Designing a nanobody against a Streptomyces AraC family protein

The starting design is a nanobody (VHH) that rests its three CDR loops and part of its framework against an AraC family ligand binding domain-containing protein from Streptomyces. All structures and binding effects described here are computed, not measured.

Target sequence, possibly one domain of the protein: MTAVPADPSPPPGQMIVGRFDQMPPYAVNRPRGADSWLFTWTTGGAGLLRQGAARARANPGDLVVLGPGVPQHYAVAPGAGHWAFWWAHCQPRASWTAWLRPYETGDRLYALPAALDGIRVRADAAFRRILADARWTG

Starting binder: EVQLQESGGGLVQAGGSLRLSCAASGSLSNLVYAGWYRQAPGKQREVVAVIVRSGLTLYVDSVKGRFTISRDNAKNTVYLQMNSLKPEDTAVYYCNVNLNTEYASTEWGKGTLVTVSS

Here is the predicted structure of the unmutated complex.
């Protein structure tokens, strides 16, 4: 099954975005990792993301980010029933990687809980706007 | 599977303090984050404070300077020190943790009621 394109890496300065609402047995496995950064923002259900030896469950409101070049796997979390999330494949800006550093759990996996309602609202708006812009160009 | 038990709530007058505890049944050494949340009657559950693996703490604006989240890995416990309490802090308080393990429960417990009288 080739439902996910092999390494959807955008050109430098571009991003590929989307939204999924998936049920088991949805999973993605990239044994050599991705060529780009993957940002995910969960809006429903839950995901389980692994990169190298690091793991994090993505609950609604969580931003989970995977850096490139490390074996990665992610799927609907056990018991969750589904996983609804926005995603973006992009090249990072230096300010993003510095900002993400305190949230690293290992192996370039970053988990940012949506601790503040204002951050959650802005994250949702940002992904919706990015998705709208991407559809226009694509 | 790690289970959580909240305690330390009660009735307190405005300006008072309470310390909430969230005791985990297993190790918190693999913490991704831990958080305290609250739900007032008729309102959605909202985040209050979060502590991440690196030790960085985050707070909602309404509690900054008054509440402190901390953890004690030796006791597998997460704390919320609440000072200068206000009637609007009245809610049931819940803790939750995210662990870097194959599977960790994130089910909400019963919580602990905090009532702040004016």
């Amino acid at each position: 099954m080739t439902a996910v394109p092999a390494d959807p890496s955008p050109p430098p300065g571009q991003m590929i975005v989307g939204r999924f609402d998936q049920m088991p047995p949805y999973a993605v496995n990239r044994p050599r990792g991705a060529d780009s950064w993957l940002f995910t923002w969960t809006t429903g259900g839950a995901g389980l993301l692994r990169q190298g030896a690091a793991r994090a469950r993505a609950n609604p409101g969580d931003l989970v980010v995977l850096g490139p070049g490390v074996p990665q796997h992610y799927a609907v979390a056990p018991g969750a029933g589904h996983w609804a999330f926005w995603w973006a494949h992009c090249q990072p800006r230096a300010s993003w990687t510095a900002w993400l550093r305190p949230y690293e759990t290992g192996d370039r996996l970053y988990a940012l809980p949506a601790a503040l309602d204002g951050i959650r609202v802005r994250a949702d708006a940002a992904f919706r706007r990015i998705l709208a812009d991407a559809r226009w160009t694509g | 599977e790690v289970q959580l038990q909240e305690s330390g709530g009660g009735l307190v007058q405005a300006g008072g303090s309470l310390r909430l505890s969230c005791a985990a049944s297993g190790s918190l050494s693999n913490l991704v984050y831990a958080g305290w949340y609250r739900q007032a009657p008729g309102k959605q559950r909202e985040v209050v404070a979060v502590i991440v693996r690196s030790g960085l703490t985050l707070y909602v604006d309404s509690v900054k300077g008054r509440f402190t989240i901390s953890r004690d890995n030796a006791k597998n416990t997460v704390y919320l020190q609440m000072n200068s309490l206000k009637p609007e802090d009245t809610a049931v308080y819940y803790c939750n943790v995210n662990l870097n393990t194959e599977y960790a429960s994130t089910e909400w417990g019963k919580g602990t009621l905090v009532t702040v009288s004016s």

Numbering is sequential along each chain rather than by an antibody scheme. In CDR1, Val32 touches target Thr105, while Tyr33 lies against target Pro113 and hydrogen-bonds to Asn59 and Asp62 there. CDR2 covers target Pro102, Tyr103, Thr105 and Pro113, and framework Val47 meets target Ala115 and Leu116. CDR3 runs along the target strand from Ala54 to Arg57, and the binder's own Tyr103 reaches target Pro78. Each variant is made from, and compared with, the best design so far, called the baseline.

What happens with L56D in CDR2 and N100F in CDR3? The modelled interaction gets much weaker. In the baseline, Leu56 rests on target Tyr103, and Asn100 hydrogen-bonds to the backbone of target Arg55. Aspartate brings charge to a nonpolar contact and phenylalanine lacks a polar side chain, so either could be responsible, but the variant has no reliable pose to check.

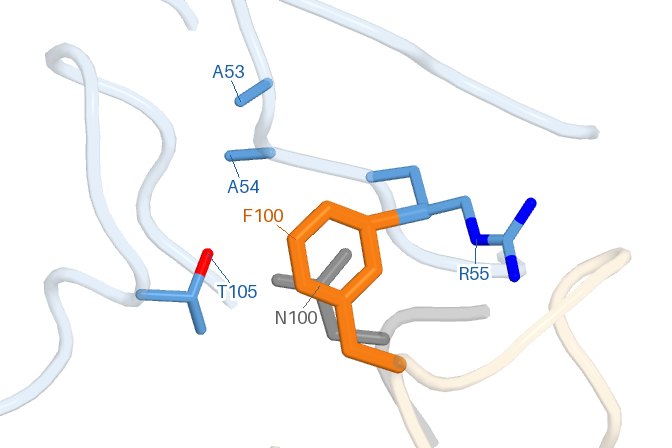
N100F, with the old side chain in gray, the new one in orange, and target Ala53, Ala54, Arg55 and Thr105 in blue. In every panel, a dashed line is a polar contact in that particular model; the discussion ignores those that don't recur across predictions.

How do the CDR2 neighbours R53W and S54G fare? They greatly weaken the predicted interaction, leaving the binder's placement uncertain. Baseline Arg53 lies against target Thr105, and Ser54 bonds to the backbone of target Pro102. A rigid indole may fit less easily than flexible arginine, while glycine gives up a hydroxyl and may loosen the loop.

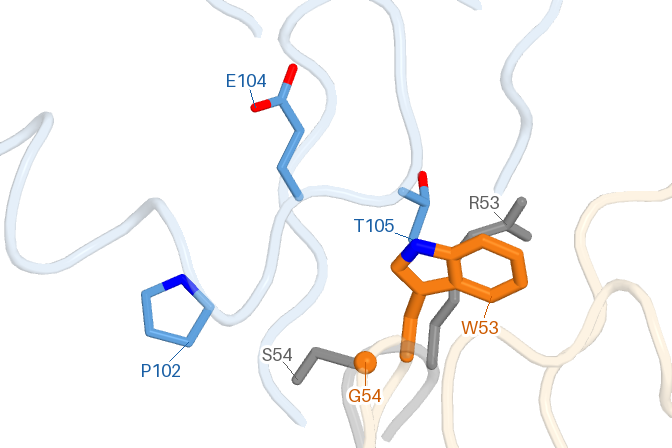
R53W and S54G beside target Pro102, Glu104 and Thr105.

What about N100L with E102D, both in CDR3? The modelled interaction is far weaker. Both original residues engage target Arg55, Asn100 by a hydrogen bond to its backbone and Glu102 by a salt bridge. Leucine's side chain cannot hydrogen-bond, and aspartate keeps the charge with less reach. Without a dependable structure, these remain possible causes only.

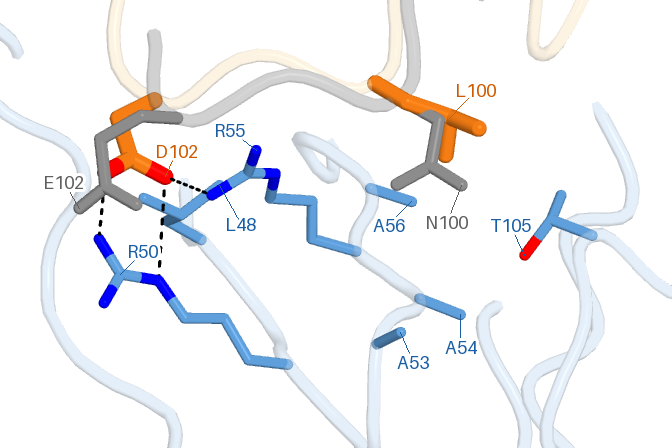
N100L and E102D near target Arg50, Ala54 and Arg55.

What follows from pairing Y33H in CDR1 with Y103F in CDR3? Predicted binding weakens, and no clear pose emerges. Histidine may be too short to reproduce the bonds from Tyr33 to target Asn59 and Asp62. Phenylalanine retains the ring that meets target Pro78 and looks the milder substitution, though their effects cannot be separated.

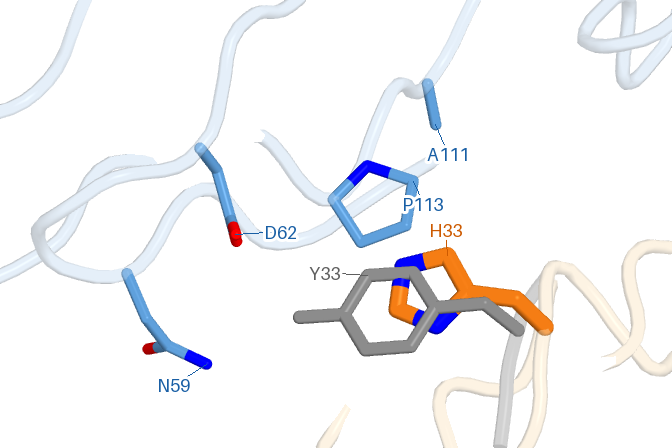
Y33H with target Asn59, Asp62, Ala111 and Pro113.

How does Y33F do alongside N98S in CDR3? The computed interaction becomes much weaker, with the docking unresolved. Phenylalanine removes the hydroxyl that Tyr33 offers target Asn59 and Asp62, and serine may fall short of the target Arg57 backbone, to which Asn98 bonds. Two modest-looking substitutions may thus disturb the same polar patch.

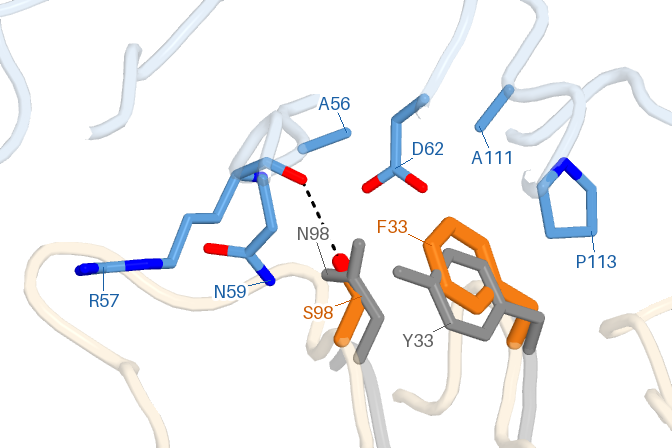
Y33F and N98S near target Arg57, Asn59, Asp62 and Pro113.

What is the effect of V52G in CDR2 with E102R in CDR3? Modelled binding drops sharply. Glycine removes the side chain that Val52 sets against target Tyr103 and Pro113, and arginine turns the salt-bridge partner of target Arg55 into a like charge. A cavity and repulsion are both plausible, although the binder cannot be placed with confidence.

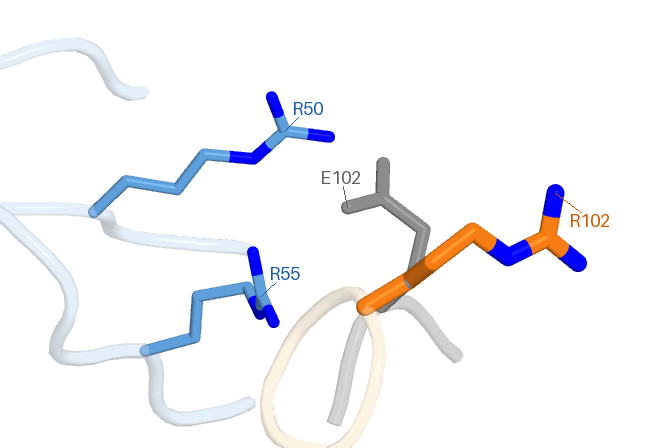
E102R laid onto the earlier design's pose, near target Arg50 and Arg55.

Where do Y59S in CDR2 and N100Y in CDR3 lead? They give a far weaker predicted interaction and no trustworthy pose. Baseline Tyr59 only grazes target Leu116, whereas Asn100 fits against target Ala54 and Arg55. A bulky ring may suit that strand poorly, which would agree with the earlier replacements of Asn100, though each comes with a second substitution.

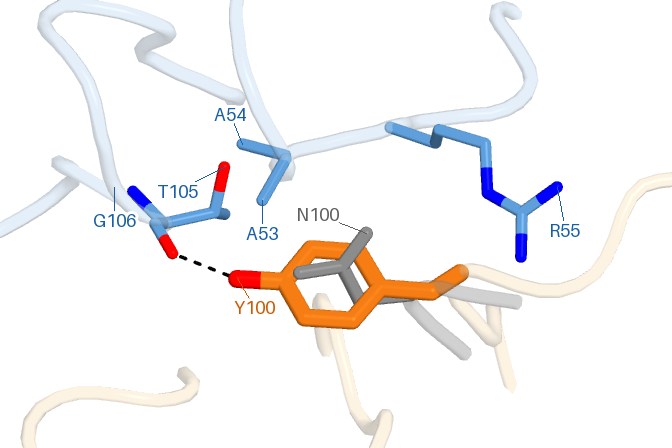
N100Y beside target Ala53, Ala54, Arg55 and Thr105.

What do N98Q and T106E do together in CDR3? The modelled interaction gets stronger, and this variant becomes the baseline. Gln98 keeps the hydrogen bond to the backbone of target Arg57 and now also lies against that residue. Where Thr106 hardly reaches target Arg57, Glu106 forms a salt bridge with it and a hydrogen bond to target Asn59. Elsewhere, binder Ala104 settles against target Arg55 and Ala56, while Tyr33 loses contact with target Asp62. Longer reach and complementary charge probably help, but the credit belongs to the pair.

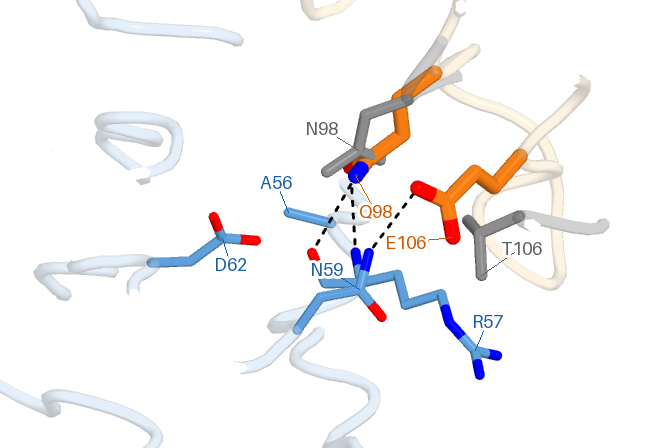
N98Q and T106E with target Ala56, Arg57, Asn59 and Asp62.

How does this baseline respond to L58I in CDR2 and E102P in CDR3? Its predicted interaction weakens, so neither is kept. Isoleucine touches target Leu116 just as leucine does. Glu102 by now only brushes target Leu48 and Arg55, as does proline. These contacts do not explain the loss, though proline might restrict the loop's shape.

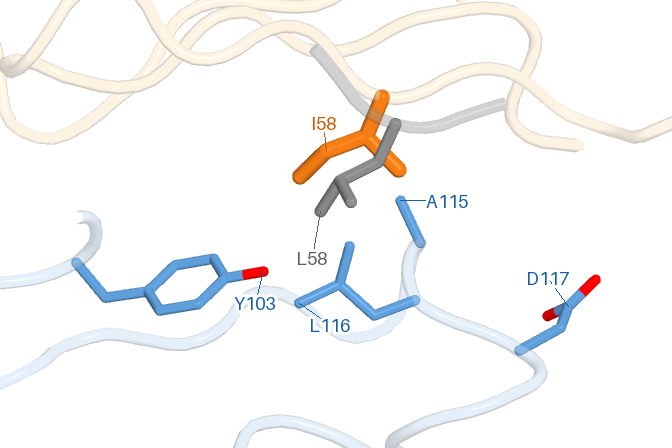
L58I near target Tyr103, Ala115, Leu116 and Asp117.

What comes of S54V in CDR2 with T101Y in CDR3? The computed interaction is much weaker and its geometry uncertain. Valine lacks the hydroxyl of Ser54, which bonds to the backbone of target Pro102. Thr101 makes only glancing contact with target Arg55, and a large ring there may crowd the interface.

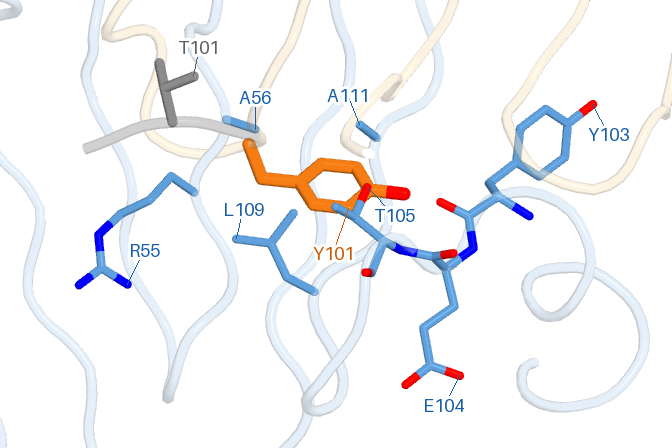
T101Y laid onto the earlier design's pose, among target Arg55, Ala56, Tyr103 and Thr105.

What if L58I is combined with L56G, also in CDR2? Modelled binding strengthens, and both substitutions join the baseline. Leu56 gives up its packing against target Pro102 and Tyr103, but Gly56 makes a backbone-to-backbone hydrogen bond with that proline, and binder Thr57 gains a backbone bond to that tyrosine. Ile58 nestles against target Tyr103, Leu112 and Ala115, in place of leucine's contact with Leu116. Binder Ser54 shifts its bond from target Pro102 to the Glu104 backbone. Binder Val47 and Val50 leave target Leu116, with Val47 now meeting target Ala114. Since Ile58 does not sit this way in its earlier pairing, glycine may be letting the loop reseat itself.

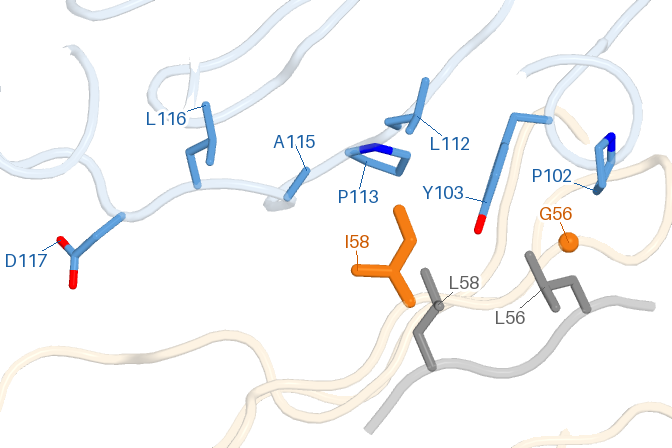
L56G and L58I with target Pro102, Tyr103, Leu112 and Ala115.

How do T101G and Y103D in CDR3 turn out? The predicted interaction weakens greatly, with no settled pose. Aspartate is a poor substitute for the ring that binder Tyr103 lays on target Pro78. Thr101 has little contact with target Arg55 to lose, but glycine could make the loop too mobile.

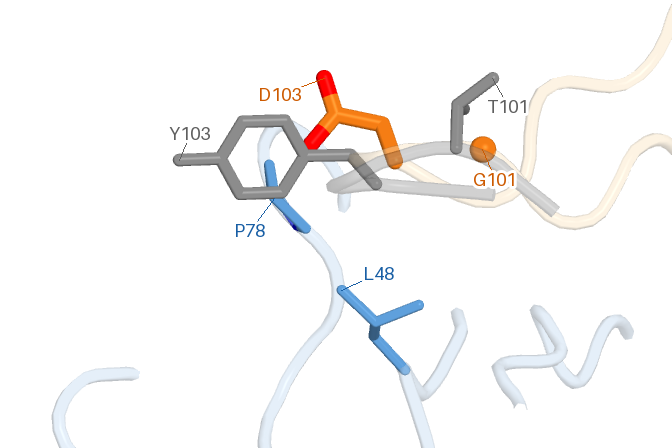
Y103D and T101G shown with target Leu48 and Pro78.

What results from V32I and Y33R in CDR1? The modelled interaction gets far weaker. Ile32 keeps valine's contact with target Thr105 and adds Arg55, while Arg33 trades tyrosine's packing on target Pro113 for a salt bridge with Asp62. Other contacts appear, including Ile58 against target Pro113, but Asn100 loses its bond to the target Arg55 backbone, and Arg53 and Ser54 lose their packing on target Thr105 and Pro102. The disturbance may outweigh the gains, so a new salt bridge is no guarantee of improvement.

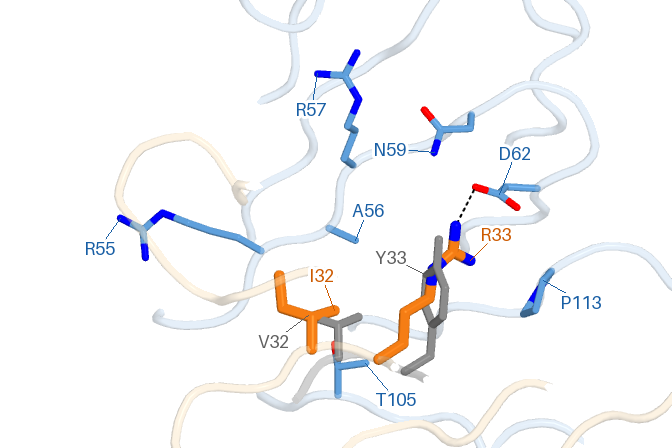
V32I and Y33R among target Arg55, Asp62, Thr105 and Pro113.

What happens when CDR2 takes R53E and the reversion I58L? Computed binding falls steeply, and the placement becomes unreliable. Glutamate shortens the side chain beside target Thr105 and reverses its charge. Leucine branches farther from the backbone than isoleucine and may fit less well among target Tyr103, Leu112 and Ala115.

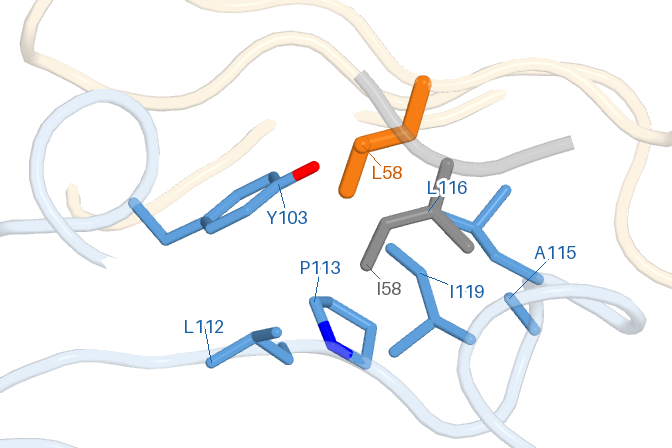
I58L beside target Tyr103, Leu112 and Ala115.

And if I58L is paired with T101R in CDR3? Again the modelled interaction is much weaker, without a credible pose. Arginine could be repelled by target Arg55, which Thr101 only skims. The recurrence of I58L suggests that isoleucine's shape matters in the reseated loop, though the reversion is not tested alone.

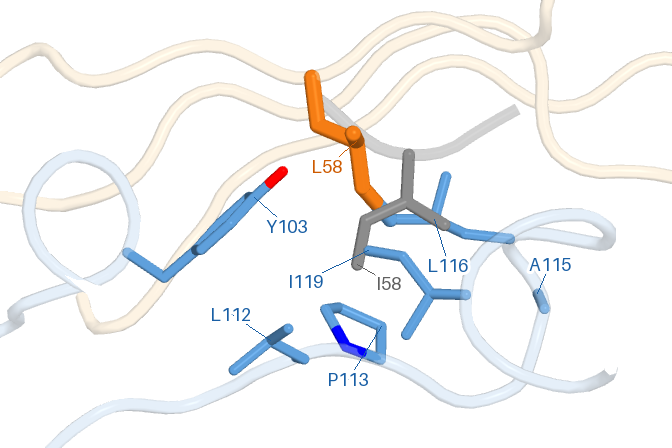
I58L with target Tyr103, Leu112, Pro113 and Leu116.

How does Y33N in CDR1 fare with I58V in CDR2? Predicted binding is far weaker. Asparagine removes the ring resting on target Pro113, and valine keeps isoleucine's branching but offers one carbon less to target Tyr103, Leu112 and Ala115. Lost nonpolar contact is a reasonable guess, as the structure is too uncertain to read.

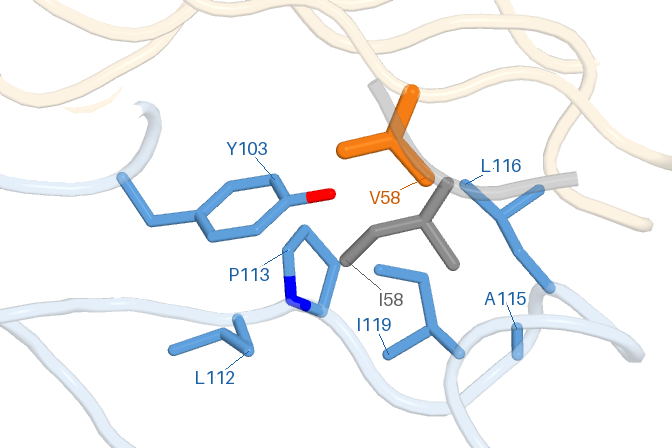
I58V near target Tyr103, Leu112 and Ala115.

What do T101Y and E106D in CDR3 bring? They make the modelled interaction much weaker and leave the pose in doubt. Aspartate may not reach target Arg57 and Asn59 as Glu106 does. However, tyrosine in place of Thr101, beside target Arg55, also features in an earlier large loss and could be responsible here.

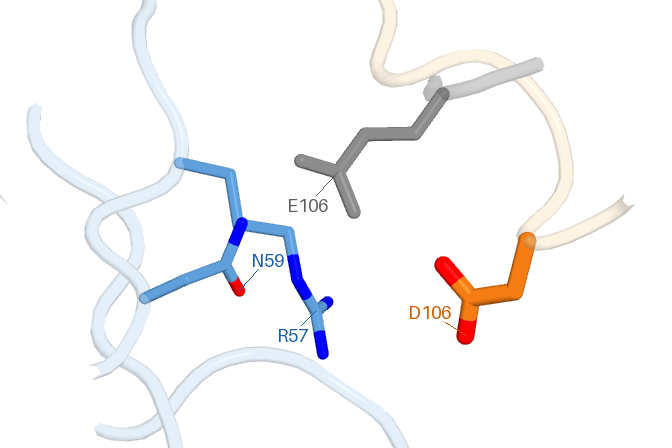
E106D laid onto the earlier design's pose, with target Arg57 and Asn59.

The best design overall carries L56G, L58I, N98Q and T106E. Its modelled interaction is far stronger than that of the starting design, and its interface is predicted with moderate confidence.

Final binder: EVQLQESGGGLVQAGGSLRLSCAASGSLSNLVYAGWYRQAPGKQREVVAVIVRSGGTIYVDSVKGRFTISRDNAKNTVYLQMNSLKPEDTAVYYCNVQLNTEYASEEWGKGTLVTVSS

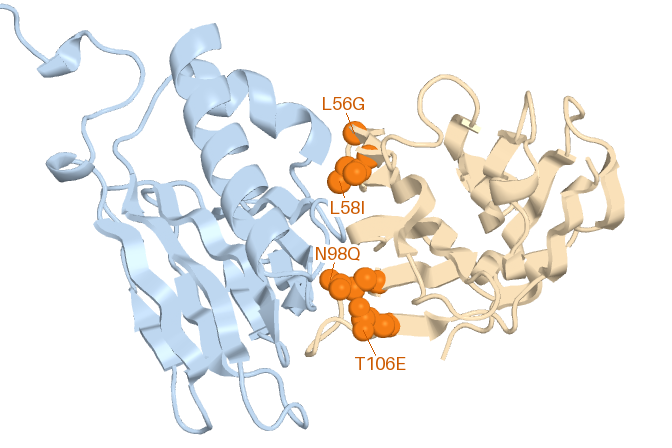
The whole final complex, with the target in pale blue, the binder in pale orange and side chains that differ from the start as orange spheres.

The predictions favor a binder that meets the target strand from Ala54 to Asn59 with polar side chains of suitable length. In CDR3, that means the amides Gln98 and Asn100 for the target backbone, the long acidic Glu106 for target Arg57 and Asn59, and small Ala104 lying against the strand. On the target's more nonpolar patch, they favor Gly56 together with Ile58, so that CDR2 forms backbone hydrogen bonds with target Pro102 and Tyr103 while isoleucine fits against target Tyr103, Leu112 and Ala115. Binder Ser54 adds a small polar contact, and binder Val47, Val50 and Val52 supply further packing. The binder's Tyr33 and Tyr103 provide rings for target Pro113 and Pro78.

Because substitutions come in pairs, the cautions for single binder positions are inferences. The predictions argue against bulky or nonpolar replacements for Asn100, large residues at 101, leucine or valine at 58 once Gly56 is present, and a shorter acid at 106. They also favor leaving Tyr33, Arg53 and Ser54 in place.